Antibody variants against sarcosine oxidase subunit delta

The target was Streptomyces sarcosine oxidase subunit delta: MPDYIHCPNCPEKKPQPFSKVGPQEARFINEARGVQDGHGWWRCESRTPKGRCLWVQPHWRQAKGFSLPETFR

The starting antibody Fv, numbered sequentially along each chain, was: VH: QVQLQQSGPRLVRPSQTLSLTCAISGDSGDPYDYHWSWIRQSPSRGLEWLGRTYLYYGWLNDYAVSVKSRITVNPDTSRNQFTLQLNSVTPEDTALYYCARKHVNEPYFDIWGQGTLVTVSS VL: QSALTQPASVSGSPGQSITISCTGTSSNIGDDDDVSWYQQHPDKAPKVLLYEDSKRLSGVSSRFSGSKSGNTASLTISGLQAEDQADYHCSSIDEEVYIVFGGGTKLTVL

Here is the predicted structure of the unmutated complex.
Amino acid sequence: MPDYIHCPNCPEKKPQPFSKVGPQEARFINEARGVQDGHGWWRCESRTPKGRCLWVQPHWRQAKGFSLPETFR
Amino acid sequence: QVQLQQSGPRLVRPSQTLSLTCAISGDSGDPYDYHWSWIRQSPSRGLEWLGRTYLYYGWLNDYAVSVKSRITVNPDTSRNQFTLQLNSVTPEDTALYYCARKHVNEPYFDIWGQGTLVTVSS
Amino acid sequence: QSALTQPASVSGSPGQSITISCTGTSSNIGDDDDVSWYQQHPDKAPKVLLYEDSKRLSGVSSRFSGSKSGNTASLTISGLQAEDQADYHCSSIDEEVYIVFGGGTKLTVL
């Protein structure tokens, strides 16, 4: 069941569905941020013209979020 | 200044439908920003989230697996309210029922109705 | 069976500190900072005190604090007062079932 959160990457002002990241995303987050909790992060499920949104963040901490590389589309 | 006021019958017979209404008063804010839930409380189960209704291009619903086959949560935008219907009730559905509001960006329910104790008994 | 485990009751004397635990699994209490704590007085709806494990809502006394280690969150109430006598509930978001609650803890102030 997705959770709905405002996404900074999405042009719409509507909350977007988010779900927990998978193992590849979690490994990338851990390396990119120097953390060990990447498996607990969430990714925006929005569809863009280029594919799925790249935004990831800790569940409620948007300020710590960032966009994954384009290879994750 | 937002308040949730509940109404509905307090006694329901087994196999019947439990129906409750939650009226929203005050400035309810941006309709996209809030999800509207029903939560019940019993001594044996504690607090239990049952389901929600929310706006995402249209009104949608999500329900707890434990009640998904029997529950309906409906918005009524013309009356600024939403309802709970729980079909085929048994004595195990006896509980204190709450409606509650959650902002999408926050992990908690910030406004609750006053609660309605519903007894399911023959 | 509640998804999150809390002690059924705790007690303390005025002025003491008490701690209420809330234990889950990695699917609901872990690295997400998503534990909330509610206070519920008799015949009243729950009222949120803390969110994101340890953040207090505006107007909540600094006597209430939260922490988390592993899959266990804790609510600590220092300088215990008679008005703190209430039920306390933890909640989190489980990745599969959404909002889950603990079974609740009755705090008695003696």
């Amino acid at each position: 069941m997705p959770d709905y959160i405002h996404c900074p990457n999405c042009p719409e002002k509507k909350p977007q569905p988010f779900s927990k990241v998978g193992p590849q995303e979690a490994r990338f987050i851990n390396e990119a941020r120097g953390v060990q909790d990447g498996h607990g992060w969430w990714r925006c499920e929005s569809r863009t013209p280029k594919g799925r949104c790249l935004w990831v963040q800790p569940h409620w901490r948007q300020a710590k979020g960032f966009s994954l590389p384009e290879t994750f589309r | 200044q937002v308040q949730l006021q509940q109404s509905g019958p307090r006694l329901v017979r087994p196999s019947q439908t439990l129906s409750l209404t939650c009226a929203i008063s005050g400035d309810s804010g941006d309709p996209y920003d809030y999800h509207w839930s029903w939560i019940r409380q019993s001594p044996s189960r504690g607090l239990e989230w049952l389901g929600r209704t929310y706006l995402y291009y249209g009104w949608l619903n999500d329900y707890a697996v434990s009640v998904k086959s029997r529950i309906t949560v409906n918005p009524d935008t013309s009356r600024n309210q939403f309802t709970l219907q729980l079909n085929s009730v048994t004595p195990e559905d006896t509980a204190l029922y709450y409606c509650a509001r959650k902002h999408v960006n926050e992990p908690y329910f910030d406004i609750w109705g006053q609660g309605t104790l519903v007894t399911v008994s023959s | 069976q509640s998804a999150l485990t809390q002690p059924a009751s705790v007690s303390g004397s005025p002025g003491q500190s008490i701690t209420i635990s809330c234990t889950g699994t990695s699917s609901n209490i872990g690295d997400d900072d998503d534990v909330s704590w509610y206070q519920q007085h008799p015949d009243k709806a729950p009222k949120v005190l803390l969110y994101e494990d340890s953040k207090r809502l505006s107007g909540v006394s600094s006597r209430f604090s939260g922490s988390k280690s592993g899959n266990t969150a804790s609510l600590t109430i220092s300088g215990l007062q008679a008005e703190d006598q209430a039920d306390y509930h933890c909640s989190s978001i489980d990745e599969e079932v959404y909002i889950v609650f603990g079974g609740g803890t009755k705090l008695t102030v003696l």

Nothing here was measured; all structures and outcomes are predictions.

In the first round, heavy-chain R52E+N105F was inferior by the score to the starting design, which remained the reference. R52 had hydrogen-bonded to the backbone of target P2, and N105 to that of target H6. The variant could not be placed reliably, but neither new side chain can ordinarily donate such a bond.

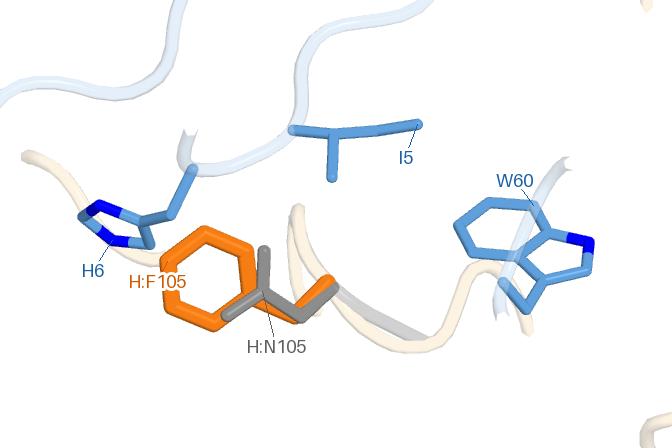
Heavy-chain N105F overlaid on the reference pose near target I5, H6 and W60, with the old side chain gray, the new one orange and the target blue. Dashes in these pictures mark polar contacts in a single prediction; the text goes by what most predictions agree on, which may be fewer bonds.

Heavy-chain Y57E + light-chain D31Y left computed binding about level, and the reference was kept. Y57 had hydrogen-bonded to target E12 and rested against target K14, while D31 had touched target D37. With the new pose uncertain, the contacts did not explain this tolerance.

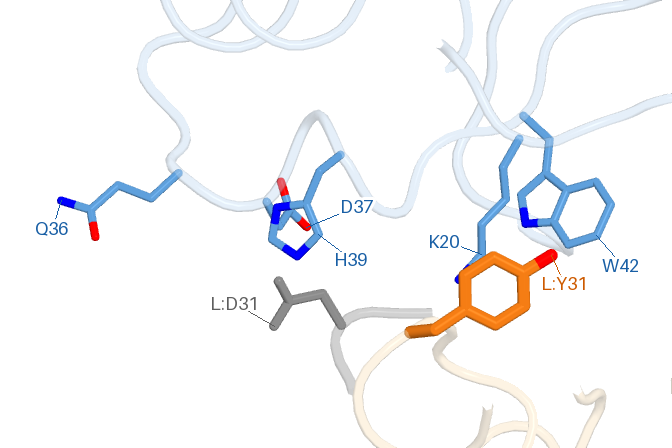
Light-chain D31Y overlaid on the reference pose near target K20, D37 and H39.

With heavy-chain P107W + light-chain D34N, computed binding went down. P107 had lain against target W60, which D34 only grazed. A bulky indole may have crowded W60, although no dependable pose confirmed this.

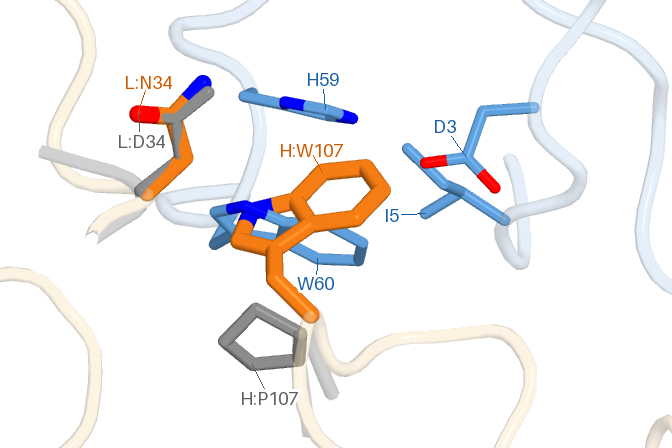
Heavy-chain P107W + light-chain D34N overlaid on the reference pose near target H59 and W60.

Heavy-chain Y32D was expected to give a weaker binder. The tyrosine ring had covered target K14 and P15. The aspartate's placement was unresolved, but a short, charged group probably could not replace that packing.

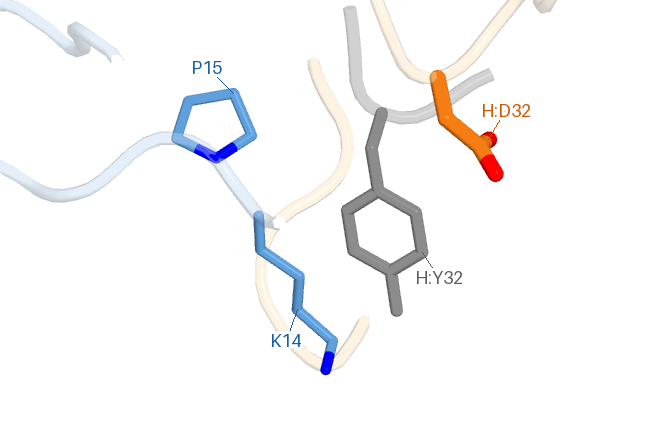
Heavy-chain Y32D overlaid on the reference pose beside target K14 and P15.

Heavy-chain V104Q+N105S, in CDR-H3, scored as inferior. V104 had made nonpolar contact with target P15, and N105 had reached the backbone of target H6. Glutamine may have been too polar or serine too short; the modelled pose was too uncertain to tell.

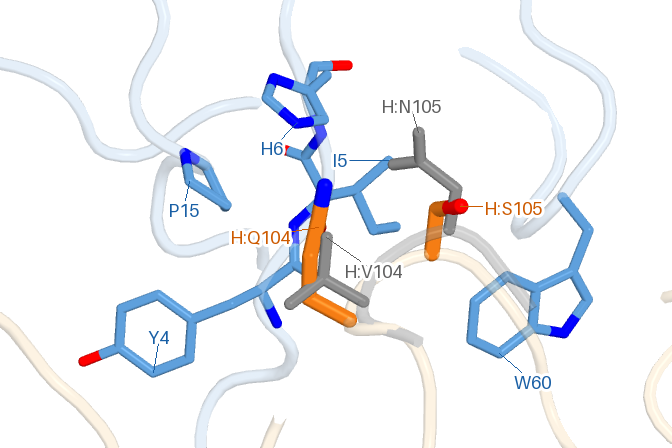
Heavy-chain V104Q+N105S overlaid on the reference pose near target H6 and P15.

Heavy-chain Y57H+K102I lowered computed binding. Y57 had engaged target E12 and K14, whereas K102 had merely brushed target D3 and W60. Histidine's shorter reach or the loss of charge near D3 might have been responsible, but the new contacts could not be assigned.

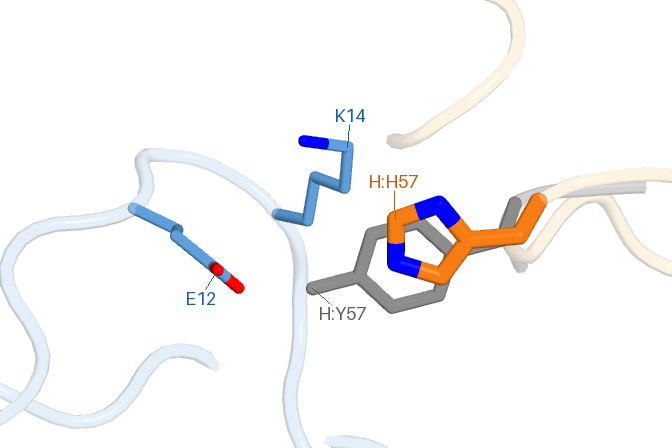
Heavy-chain Y57H overlaid on the reference pose beside target E12 and K14.

Light-chain V97R made little difference to the score and was not retained. The valine had no persistent target contact, which may explain the indifference, and the arginine's position was uncertain.

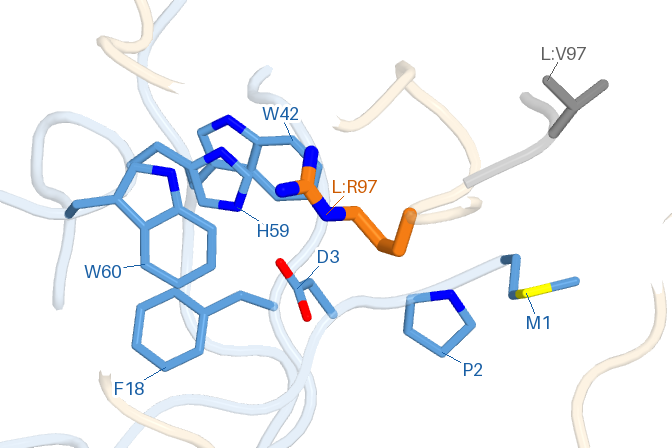
Light-chain V97R overlaid on the reference pose near target M1, P2 and D3.

For heavy-chain N105V + light-chain D32V, weaker binding was predicted. D32 had formed a salt bridge with target K20, hydrogen-bonded to target W42 and touched target G40. No trustworthy pose emerged, but valine side chains could reproduce neither those polar bonds nor the one from N105 to target H6.

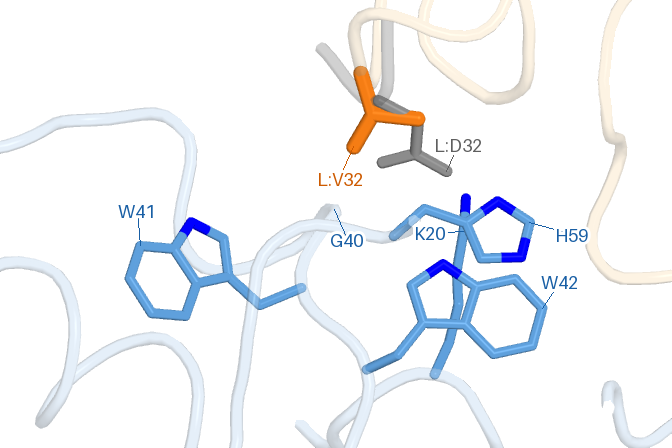
Light-chain D32V with target K20, G40 and W42.

Heavy-chain R52L alone was inferior by the score. Although the variant's pose was unsettled, leucine cannot hydrogen-bond to the backbone of target P2 as arginine had. Together with the first round, this suggested a preference for a long hydrogen-bond donor here.

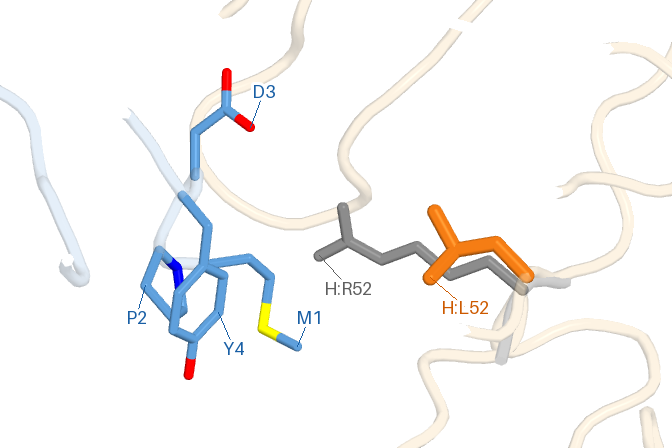
Heavy-chain R52L with target P2 and D3.

Light-chain D31K+E95V sent computed binding down. D31 had adjoined target D37, and E95 had lain against target K20. Removing acids and adding a lysine near K20 was plausibly unfavorable, though there was no reliable structure to show it.

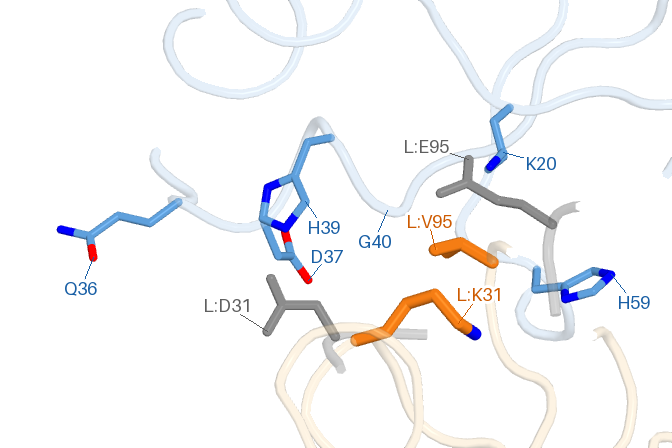
Light-chain D31K+E95V with target K20, D37 and H39.

Heavy-chain Y56R + light-chain I93Y was far superior by the score and became the reference. Y56 had lain against target Y4 and P17; the arginine kept the Y4 contact and added a hydrogen bond to the backbone of target P15. Y93 retained the isoleucine's packing against target H59 and W60 and also reached target W42, so its larger ring seemed suited to this aromatic cluster.

Nearby, light-chain D31 gained a salt bridge to target K20, and light-chain D32 and D33 gained hydrogen bonds to target H39 and H59, respectively. Heavy-chain H35 left target Y4, heavy-chain Y57 lost its bond to target E12, and light-chain D32 left target G40. The gain could not be credited to either mutation alone.

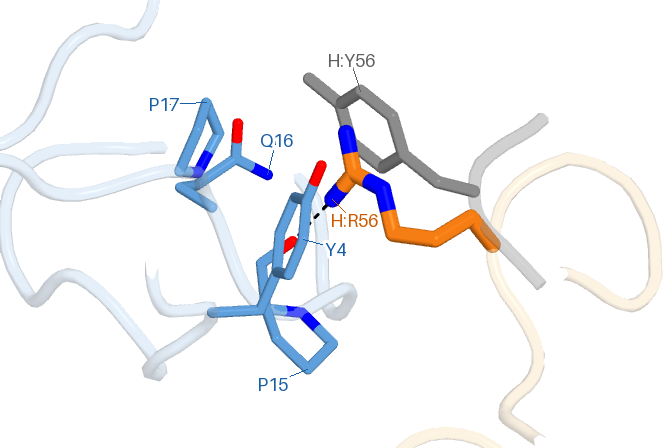
Heavy-chain Y56R with target Y4, P15 and P17.

On that background, light-chain D32Y raised computed binding and was carried forward. The aspartate had hydrogen-bonded to target H39 while sitting against target D37. Tyrosine gave up the bond but spread across target D37, H39 and G40, probably benefiting from broader packing and less repulsion between acids.

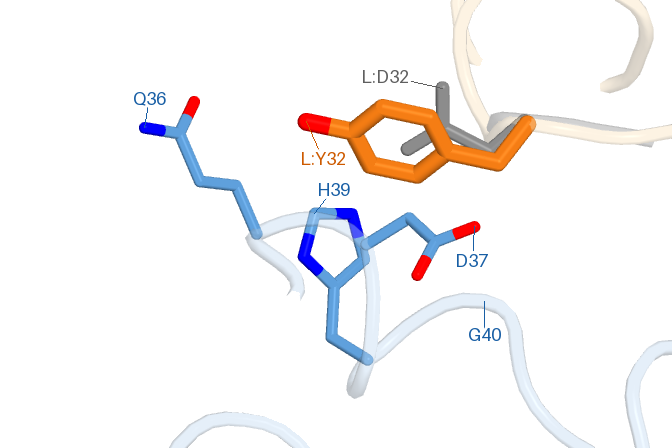
Light-chain D32Y with target D37, H39 and G40.

Light-chain Y32R+D53Y was expected to be a much weaker binder than this reference. R32 abandoned the tyrosine's patch and hydrogen-bonded to target H59, while Y53 lost the aspartate's salt bridge to target R61 and found no lasting partner. Light-chain D33 shifted from target H59 to a salt bridge with R61, and light-chain D31 lost its bridge to target K20. A new bridge from heavy-chain R52 to target D3 apparently did not compensate.

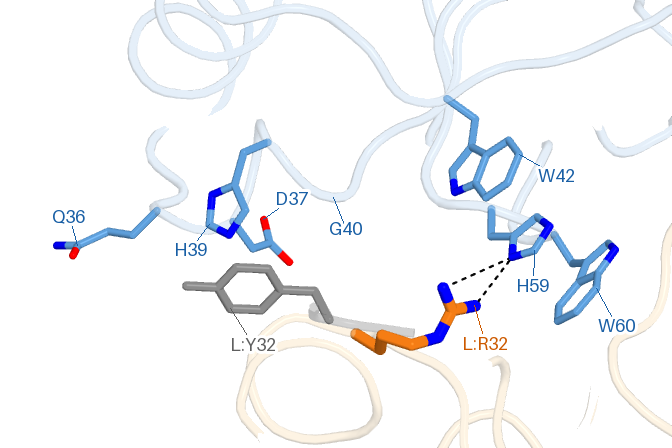
Light-chain Y32R with target D37, H39, G40 and H59.

With heavy-chain N105W + light-chain Y98F, computed binding fell sharply. N105 had bonded to the backbone of target H6, and Y98 had touched target M1. The new geometry was uncertain, but tryptophan in a small polar site was the more drastic change. Every replacement of N105 accompanied a decline, though none was tested alone.

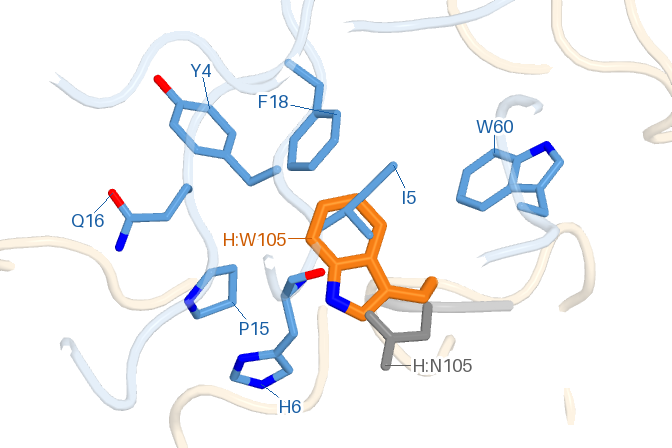
Heavy-chain N105W overlaid on the reference pose near target I5, H6 and P15.

Heavy-chain R56L proved inferior by the score. Leucine still touched target Y4 but lost the hydrogen bond to the backbone of target P15, and a salt bridge between light-chain E95 and target K20 also disappeared. This implied that the arginine's polar tip contributed beyond simple packing.

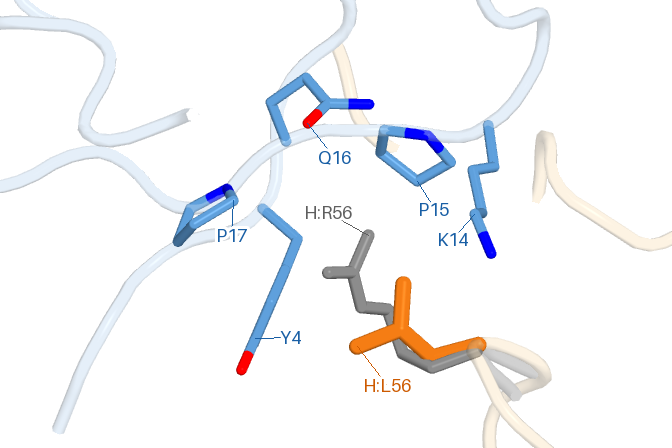
Heavy-chain R56L with target Y4 and P15.

Heavy-chain D33H + light-chain Y93P brought a large drop in computed binding. D33 had hydrogen-bonded to target H6, and in this reference Y93 had bonded to the backbone of target M1 while contacting target W42, H59 and W60. No pose was convincing, but proline lacks tyrosine's reach and hydroxyl and may have distorted CDR-L3; the histidine could also have contributed.

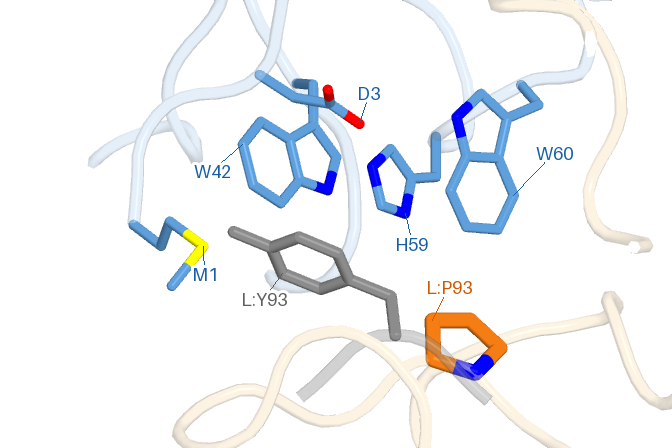
Light-chain Y93P with target M1, W42, H59 and W60.

Heavy-chain Y54F + light-chain Y98G was expected to be a stronger binder and replaced the reference. F54 preserved the ring contact with target Y4, whereas G98 gave up most of the contact with target M1. Heavy-chain H35 regained its packing against Y4 and bonded to its backbone, and heavy-chain R52 formed a salt bridge with target D3. Heavy-chain K102 and V104 lost contact with target W60 and P15, respectively, and light-chain Y93 lost its bond to M1. Trimming these side chains may have let the target's N-terminal segment settle differently, but their effects were not separated.

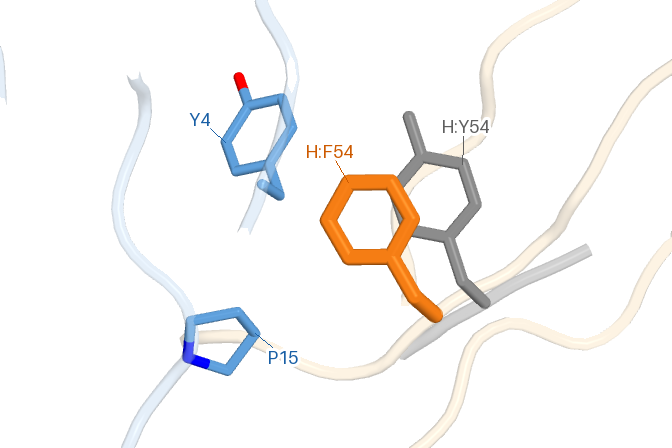
Heavy-chain Y54F with target Y4 and P15.

The best design, far superior to the start by the score, carried heavy-chain Y54F+Y56R and light-chain D32Y+I93Y+Y98G: VH: QVQLQQSGPRLVRPSQTLSLTCAISGDSGDPYDYHWSWIRQSPSRGLEWLGRTFLRYGWLNDYAVSVKSRITVNPDTSRNQFTLQLNSVTPEDTALYYCARKHVNEPYFDIWGQGTLVTVSS VL: QSALTQPASVSGSPGQSITISCTGTSSNIGDYDDVSWYQQHPDKAPKVLLYEDSKRLSGVSSRFSGSKSGNTASLTISGLQAEDQADYHCSSYDEEVGIVFGGGTKLTVL

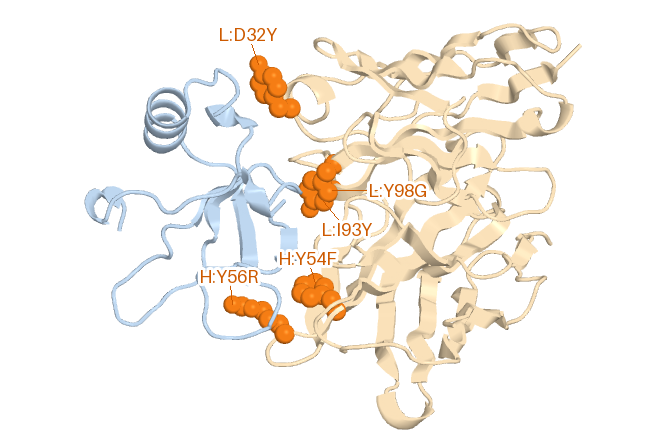
The final complex, with the target pale blue, the binder pale orange and side chains differing from the start as orange spheres.

In this confidently modelled interface, the predictions favored aromatic packing supported by polar bonds. On the heavy chain, this meant rings at 32 against target K14 and P15 and at 54 against target Y4, compact proline at 107 against target W60, and arginines at 52 for target D3 and at 56 for target Y4 and the P15 backbone. Short, polar heavy-chain D33 and N105 held target H6. On the light chain, the predictions favored tyrosine at 32 over target D37, H39 and G40, tyrosine at 93 among target W42, H59 and W60, and acids facing target K20 (31 and 95) and R61 (34 and 53).

Single mutations argued against leucine at heavy-chain 52 or 56 and aspartate at heavy-chain 32. Less decisively, paired mutations argued against replacing heavy-chain N105, enlarging heavy-chain P107, placing arginine at light-chain 32 or proline at light-chain 93, and stripping away the light-chain acids that paired with target K20 and R61 in the best design.